User: The target is a universal stress protein from Nitrospirota.

Target sequence: MKIETILYPTDFSEGSRAALSYAETLARDYKTVLVLLYVVPDVPAARWYVPPEAVSRMFDDLEKSAAREMEKLKSEVSGVKAIETRIAHGTAYEEIIRTARDVKADLIVIGTHGRRGVDHLIFGSTAERVVRDAPCPVVTVRIPEHRR

Starting binder: NEELEELRRGFSPRFQRAFREMEDEIRRKAKDGDDDEVIRIARRYARENDFDTEEYLILLLMALYIFYEMR

A model of the two together, with the target as the first chain:
């Protein structure tokens, strides 16, 4: 088995960054391309109560913020063959799987919990669904749901 | 707005406290401002509370709703 491309989806949380450290280590050890992915979620029901121009500005702000965070993450990674960033729109697990196919990922590295530790009504558990449907092996990084 | 309120009730008590504080700040500070200031306020509350992307999106939508309701 040859690993040339590793996909790392992030939600920019500190818990997700622990998974990045693991992905970086694997990408460095195997000298792979590391693809960083962020998915901007759709929230269709809520969008309809705010003027369209304001909704557009809201998503523009989210995209600009995501782009800045991606460049920051990219700058923190070293020793890999190459690093790429991608921003997608849609349902997180669907876009992760689509991106994995598009970049021909040999491995996905994903955190199993976000900041809340439990999915909420609008969005399901991303890691669980990715493990079920991914086109390649998935490394899940368990992020302790700790106290402060 | 009933749909937004239903969505909000599905979030944590931490989210609901942040929302209340943000609403008070928007009504005080954005009265004479524009929606860029409202977005900046919502972003700060989301960052200070370490909200995920979904929480941030809902908070932004609620903030903009409050701003346009005041008009």
């Amino acid at each position: 088995m040859k690993i040339e491309t590793i996909l790392y989806p992030t939600d920019f949380s500190e818990g997700s960054r622990a998974a990045l450290s693991y992905a970086e280590t694997l990408a460095r050890d195997y000298k792979t391309v590391l693809v960083l992915l962020y998915v901007v979620p759709d929230v269709p029901a809520a969008r309809w109560y705010v003027p369209p121009e304001a909704v557009s500005r809201m998503f523009d702000d989210l995209e600009k913020s995501a782009a800045r965070e991606m460049e920051k993450l990219k700058s923190e990674v070293s020793g890999v063959k190459a690093i790429e960033t991608r921003i997608a729109h849609g349902t997180a697990y669907e876009e992760i799987i689509r991106t994995a196919r598009d970049v021909k990922a040999d491995l996905i590295v994903i955190g199993t919990h976000g900041r809340r530790g439990v999915d909420h009504l609008i969005f399901g558990s991303t890691a669980e669904r990715v493990v079920r449907d991914a086109p390649c092996p998935v490394v899940t990084v368990r992020i302790p749901e700790h106290r402060r | 707005n009933e749909e937004l309120e239903e969505l909000r009730r599905g979030f944590s008590p931490r989210f609901q406290r942040a929302f209340r504080e943000m609403e008070d700040e928007i009504r005080r500070k954005a009265k004479d401002g524009d929606d860029d200031e409202v977005i900046r306020i919502a972003r700060r509350y989301a960052r200070e509370n370490d909200f995920d992307t979904e929480e941030y999106l809902i908070l932004l939508l609620m903030a903009l709703y409050i701003f346009y309701e005041m008009r």

Expert: All structures and outcomes here come from a prediction model, and none has been tested experimentally.

User: What do Asp52→Leu and Tyr68→Leu do together in the binder?

Expert: This variant comes out behind the template, the best design so far. Loop residue Asp52 forms a salt bridge with the target's Arg116, and Tyr68, in helix 4, rests on target Pro51 and Ala54. The variant has no reliable pose, and either substitution could be responsible.

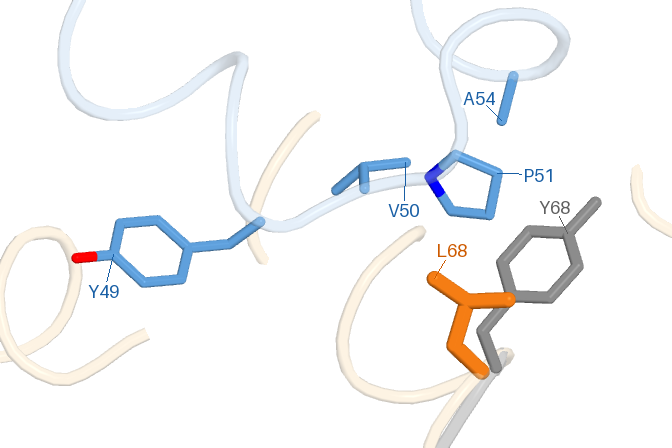
Tyr68→Leu laid onto the template's pose near Tyr49, Val50, Pro51 and Ala54, with the old side chain gray, the new one orange and target residues blue. The close-ups each come from a single predicted structure, whose polar contacts are dashed; the text counts only contacts that most of the models share.

User: What about Asp50→Phe, in the same loop?

Expert: The prediction puts it behind. Asp50 holds target Arg115 through a salt bridge and a backbone hydrogen bond. Phenylalanine cannot supply the negative charge, which may be why the binder's placement becomes uncertain.

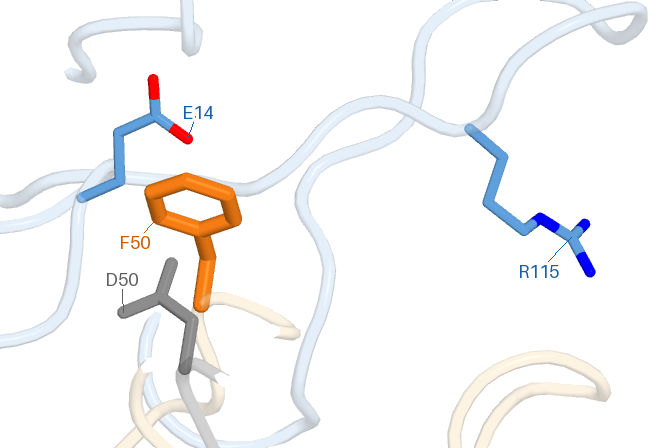
Asp50→Phe with target Glu14 and Arg115.

User: And Leu64→His in helix 4?

Expert: It falls behind, with no dependable pose. Leu64 lies against target Val50, Ala54 and Met58, a nonpolar patch that probably offers histidine's polar ring little in return for shedding water.

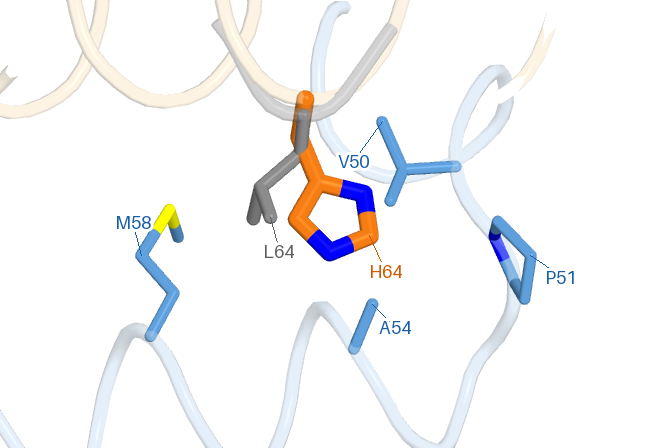
Leu64→His laid onto the template's pose beside target Val50, Pro51, Ala54 and Met58.

User: How does Phe11→Gln fare?

Expert: It comes out about level, so the template stays. Phe11, in a loop, only grazes target Arg116, suggesting there is little to lose, though the variant's pose is too uncertain to say what glutamine does.

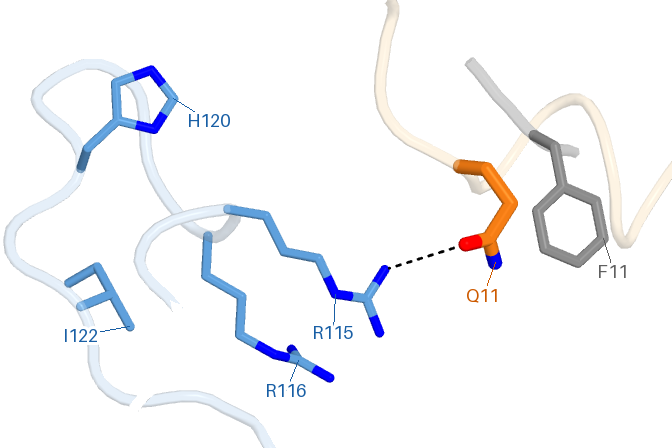
Phe11→Gln with target Arg115, Arg116, His120 and Ile122.

User: What happens with Glu54→Lys?

Expert: This one comes out behind. In this template, Glu54 of helix 4 pairs with target Arg116. Lysine gives up that attraction and could repel the arginine, but no trustworthy pose shows where it goes.

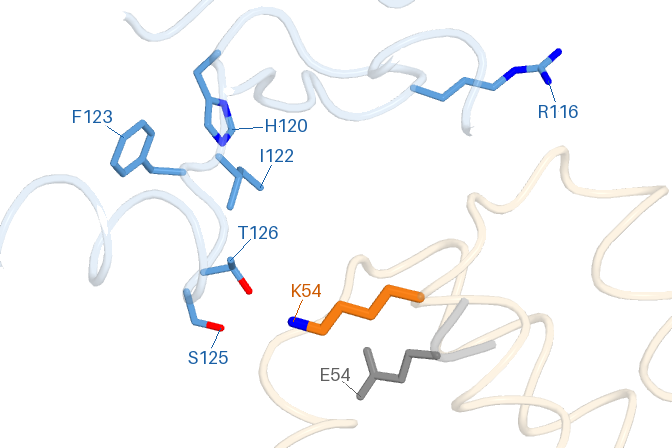
Glu54→Lys with target Arg116, His120, Ile122, Phe123, Ser125 and Thr126.

User: Suppose Glu3→Lys is combined with Leu61→Gln?

Expert: The pair trails the template. Glu3, in helix 1, touches target Ala45 and Tyr49 and hydrogen-bonds to the tyrosine, while Leu61, in helix 4, meets target Val43, Ala46 and Met58. One substitution reverses a charge and the other makes a greasy contact polar. The pose is unresolved, and their effects cannot be separated.

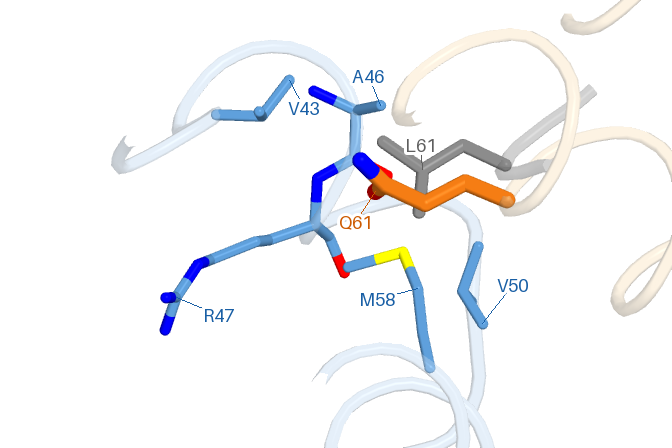
Leu61→Gln with target Val43, Ala46, Arg47, Val50 and Met58.

User: And Leu61→Thr alone?

Expert: Again the variant is behind, without a convincing pose. Threonine is shorter and more polar than leucine, so it likely covers target Val43, Ala46 and Met58 poorly.

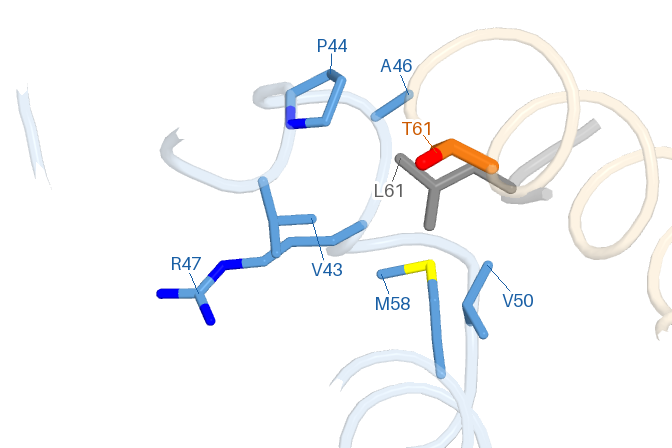
Leu61→Thr with target Val43, Pro44, Ala46, Arg47, Val50 and Met58.

User: What about Glu3→Ser?

Expert: It comes out behind in the prediction. Serine may be too short to reach target Ala45 and Tyr49 as glutamate does, although the model cannot place this variant with confidence.

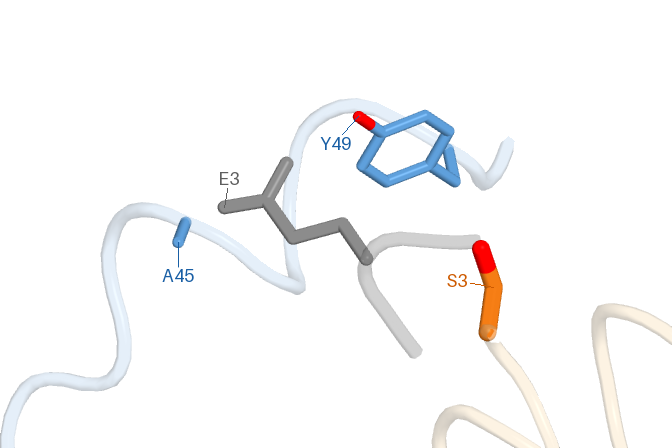
Glu3→Ser laid onto the template's pose beside target Ala45 and Tyr49.

User: What does Asp35→Phe do in helix 3?

Expert: It finishes roughly even and is not kept. Asp35 makes a salt bridge with target Arg57, whereas phenylalanine leans on that arginine and on target Ala54. The pose shifts, and binder Leu4 leaves target Ala46. The new packing may simply offset the losses.

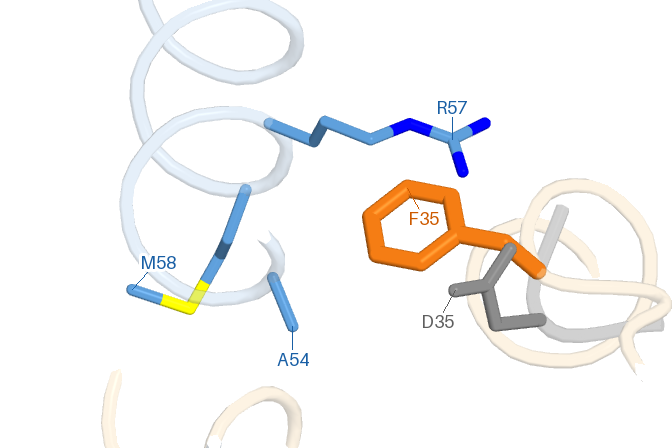
Asp35→Phe with target Ala54, Arg57 and Met58.

User: How about Ile58→Val with Leu61→Phe?

Expert: Together they make no clear difference, and neither is kept. Binder position 58 has no lasting target contact either way. Phe61 retains leucine's partners, Val43, Ala46 and Met58, and adds target Pro44 and Val50. The patch seems to accept a larger hydrophobic group, but more contact need not mean a better design.

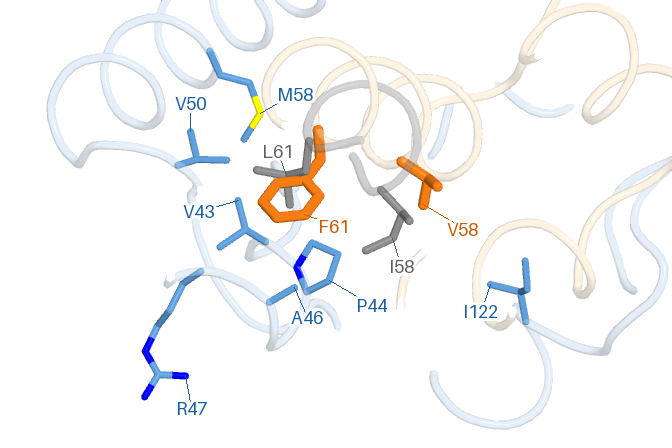
Leu61→Phe and Ile58→Val with target Val43, Pro44, Ala46, Arg47, Val50, Met58 and Ile122.

User: And Thr53→Met in helix 4?

Expert: The variant comes out ahead and becomes the template. Thr53 hydrogen-bonds to target Tyr38 and touches Pro41. Methionine gives up that bond and the proline contact, but stays against Tyr38 and extends to target Phe12, Leu62, Ser65 and Ala66. Filling this largely nonpolar pocket with a long, flexible side chain appears to be worth more than the hydrogen bond.

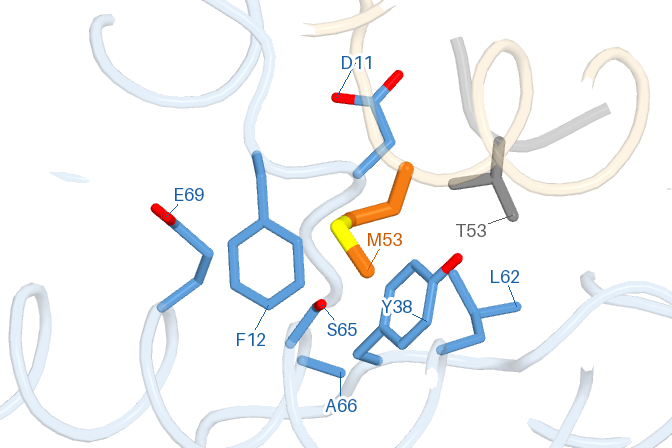
Thr53→Met with target Asp11, Phe12, Tyr38, Leu62, Ser65, Ala66 and Glu69.

User: What does Tyr68→Phe do on that template?

Expert: The two are about tied, so tyrosine stays. Both rings sit on target Val50, Pro51 and Ala54, which suggests the hydroxyl contributes little.

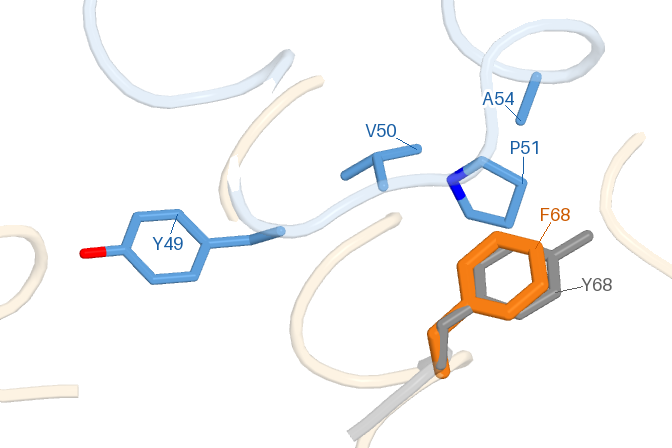
Tyr68→Phe with target Tyr49, Val50, Pro51 and Ala54.

User: And Leu57→Ile, also in helix 4?

Expert: This moves ahead and is carried forward. Isoleucine keeps leucine's contacts with target Pro41 and Leu62 but drops Met58. Elsewhere, binder Leu61 picks up target Trp48, and binder Met53 loses target Leu62. Branching closer to the backbone may seat the helix differently, but the contacts do not clearly explain the gain.

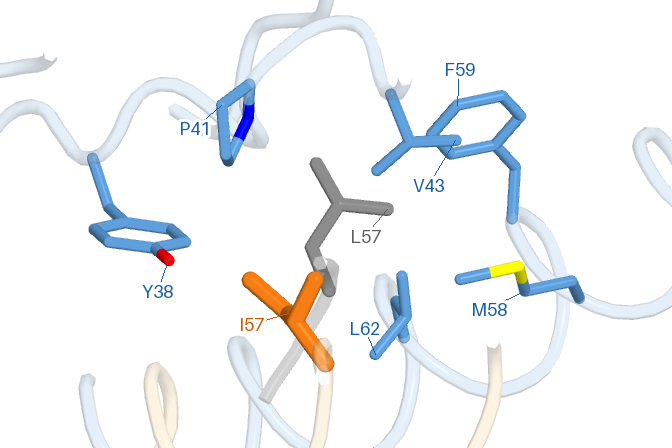
Leu57→Ile with target Tyr38, Pro41, Val43, Met58, Phe59 and Leu62.

User: How does Glu54→Arg turn out?

Expert: It is about level and is not adopted. In this template Glu54 only brushes target His120, so it has no salt bridge to lose, unlike when lysine was tried. Arginine pairs with target Asp119 and lies against Phe123, and binder Tyr65 gains target Tyr49. However, binder Glu3 loses its salt bridge to target Arg47, and binder Leu4 and Leu61 leave target Trp48. These changes plausibly cancel.

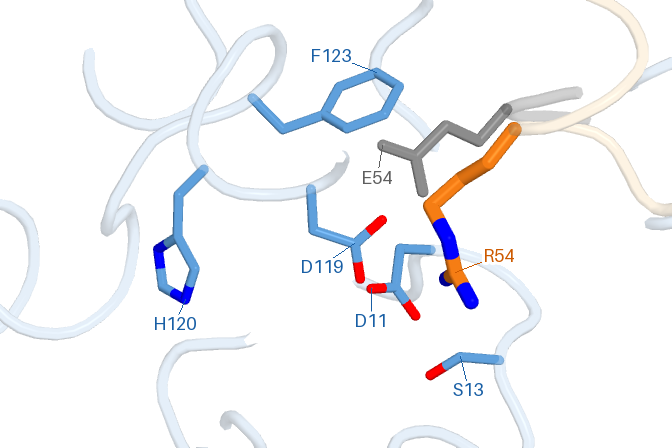
Glu54→Arg with target Asp11, Ser13, Asp119, His120 and Phe123.

User: What about Asn1→Ser, at the binder's N-terminus?

Expert: The prediction places it behind. Asn1 makes only glancing contact with target Trp48, and serine makes no persistent contact. So small a difference does not really account for the result.

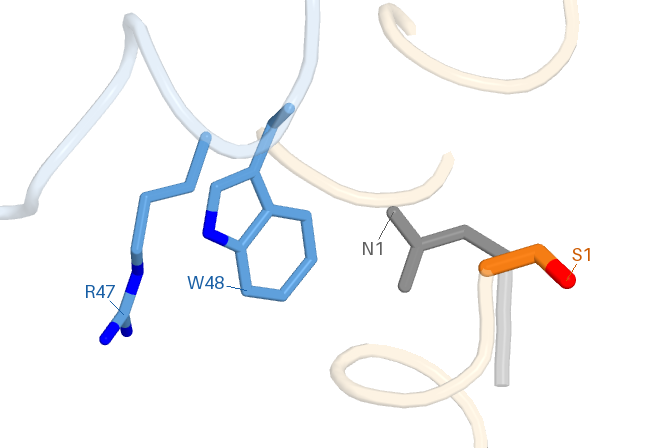
Asn1→Ser with target Arg47 and Trp48.

User: And Tyr65→Ile in helix 4?

Expert: It comes out ahead, giving a new template. Tyr65 rests on target Trp48, while isoleucine settles against Tyr49. Binder Leu61 trades target Trp48 for Ala46, binder Leu4 also leaves Trp48, and binder Glu3 loses its bridge to target Arg47. The more compact hydrophobic side chain may let this stretch of the target fit better against the helix.

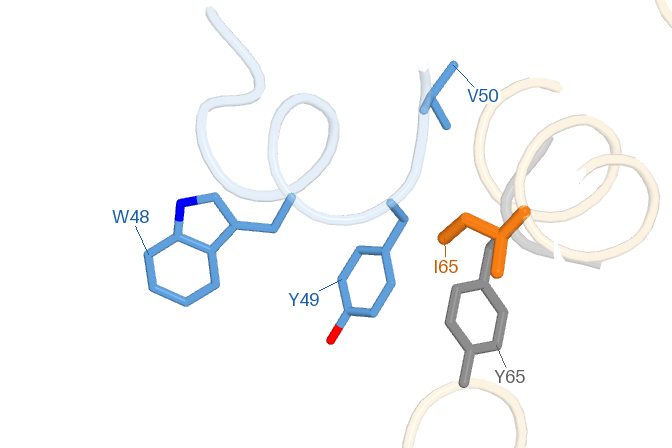
Tyr65→Ile with target Trp48, Tyr49 and Val50.

User: What does Glu55→Val do in that helix?

Expert: The outcome is essentially unchanged, and glutamate stays. Neither residue touches the target consistently. Binder Tyr56 loses its packing with target Asp61, as does binder Leu64 with target Val50, at no evident cost.

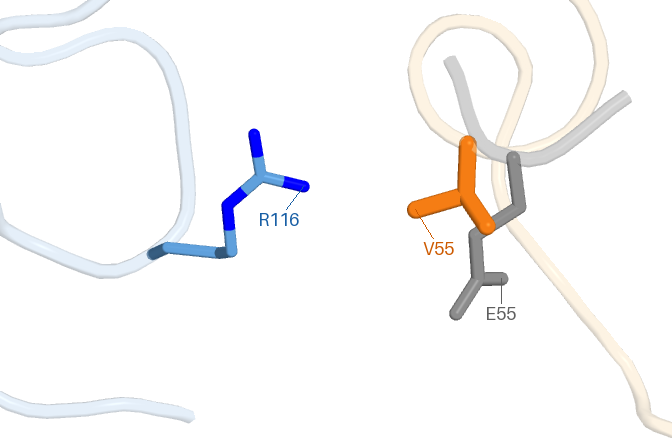
Glu55→Val with target Arg116.

User: And Glu3→Tyr together with Glu55→Asp?

Expert: The pair comes out ahead, and both are kept. Neither glutamate has a stable target contact in the template. Tyr3 now lies against target Ala45 and Tyr49, and Asp55 forms salt bridges with target Arg115 and Arg116, although binder Arg43 comes near the like-charged target Arg68. Both the aromatic packing and the charge pairing could help, and neither can be credited alone.

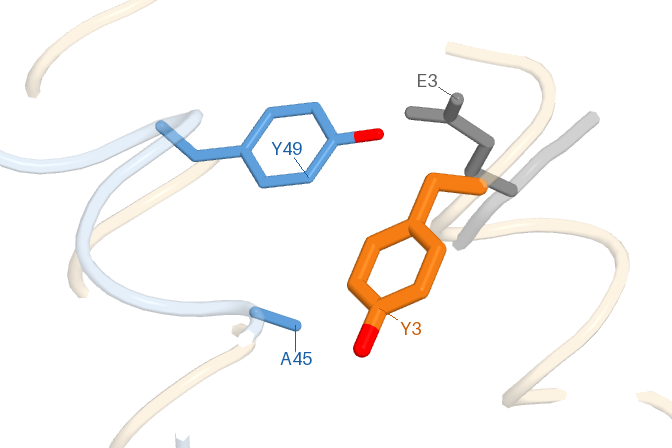
Glu3→Tyr with target Ala45 and Tyr49.

User: What about Tyr68→Phe in this background?

Expert: Once more it is roughly level, and tyrosine is retained. The ring still covers target Val50, Pro51 and Ala54, while binder Asp55 loses its bridge to target Arg115. The hydroxyl again seems dispensable.

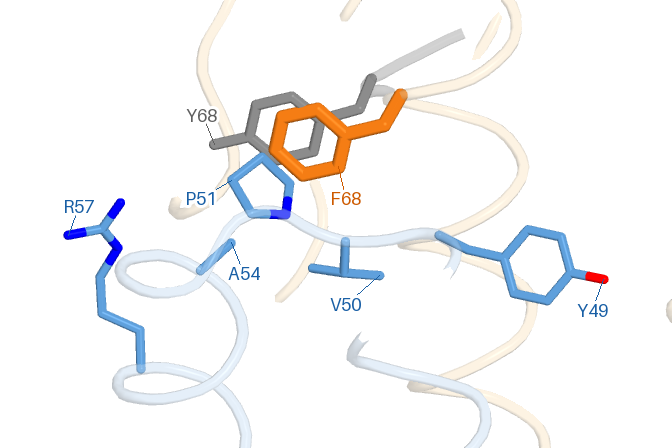
Tyr68→Phe with target Tyr49, Val50, Pro51, Ala54 and Arg57.

User: Which design is best overall?

Expert: The one carrying Glu3→Tyr, Thr53→Met, Glu55→Asp, Leu57→Ile and Tyr65→Ile. It comes out far ahead of the start in the prediction, with a confidently modelled interface.

Final binder: NEYLEELRRGFSPRFQRAFREMEDEIRRKAKDGDDDEVIRIARRYARENDFDMEDYIILLLMALIIFYEMR

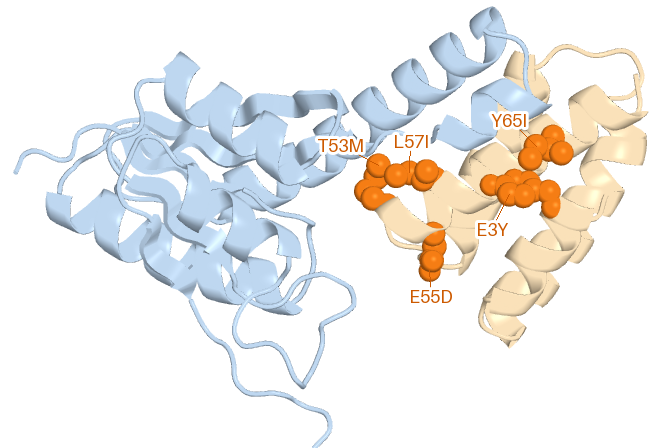
The final complex, with the target pale blue, the binder pale orange and side chains that differ from the start as orange spheres.

User: What does this target want from a binder?

Expert: The predictions favor a hydrophobic face along binder helix 4. A long nonpolar side chain suits position 53, reaching target Phe12, Tyr38, Ser65 and Ala66. Isoleucine suits position 57, against Pro41 and Leu62, and position 65, against Tyr49. Leucines at 60, 61 and 64 cover target Val43, Ala46, Val50, Met58 and Leu62. Tyrosine or phenylalanine serves at 68, over Pro51, and position 3 seems to want enough length to reach Ala45 and Tyr49.

Around that face, the favored design matches charges. Binder Asp52, Glu54 and Asp55 meet the target's Arg115–Arg116 loop, and binder Asp35 and Asp36 meet target Arg57. Target Asp61 takes a salt bridge from binder Arg43 and a hydrogen bond from binder Tyr56.

The predictions argue against polar residues at binder positions 61 and 64, serine at 1 or 3, and removing an acid while it pairs with Arg115 or Arg116. Those pairings shift between templates, so each is best judged in the current pose.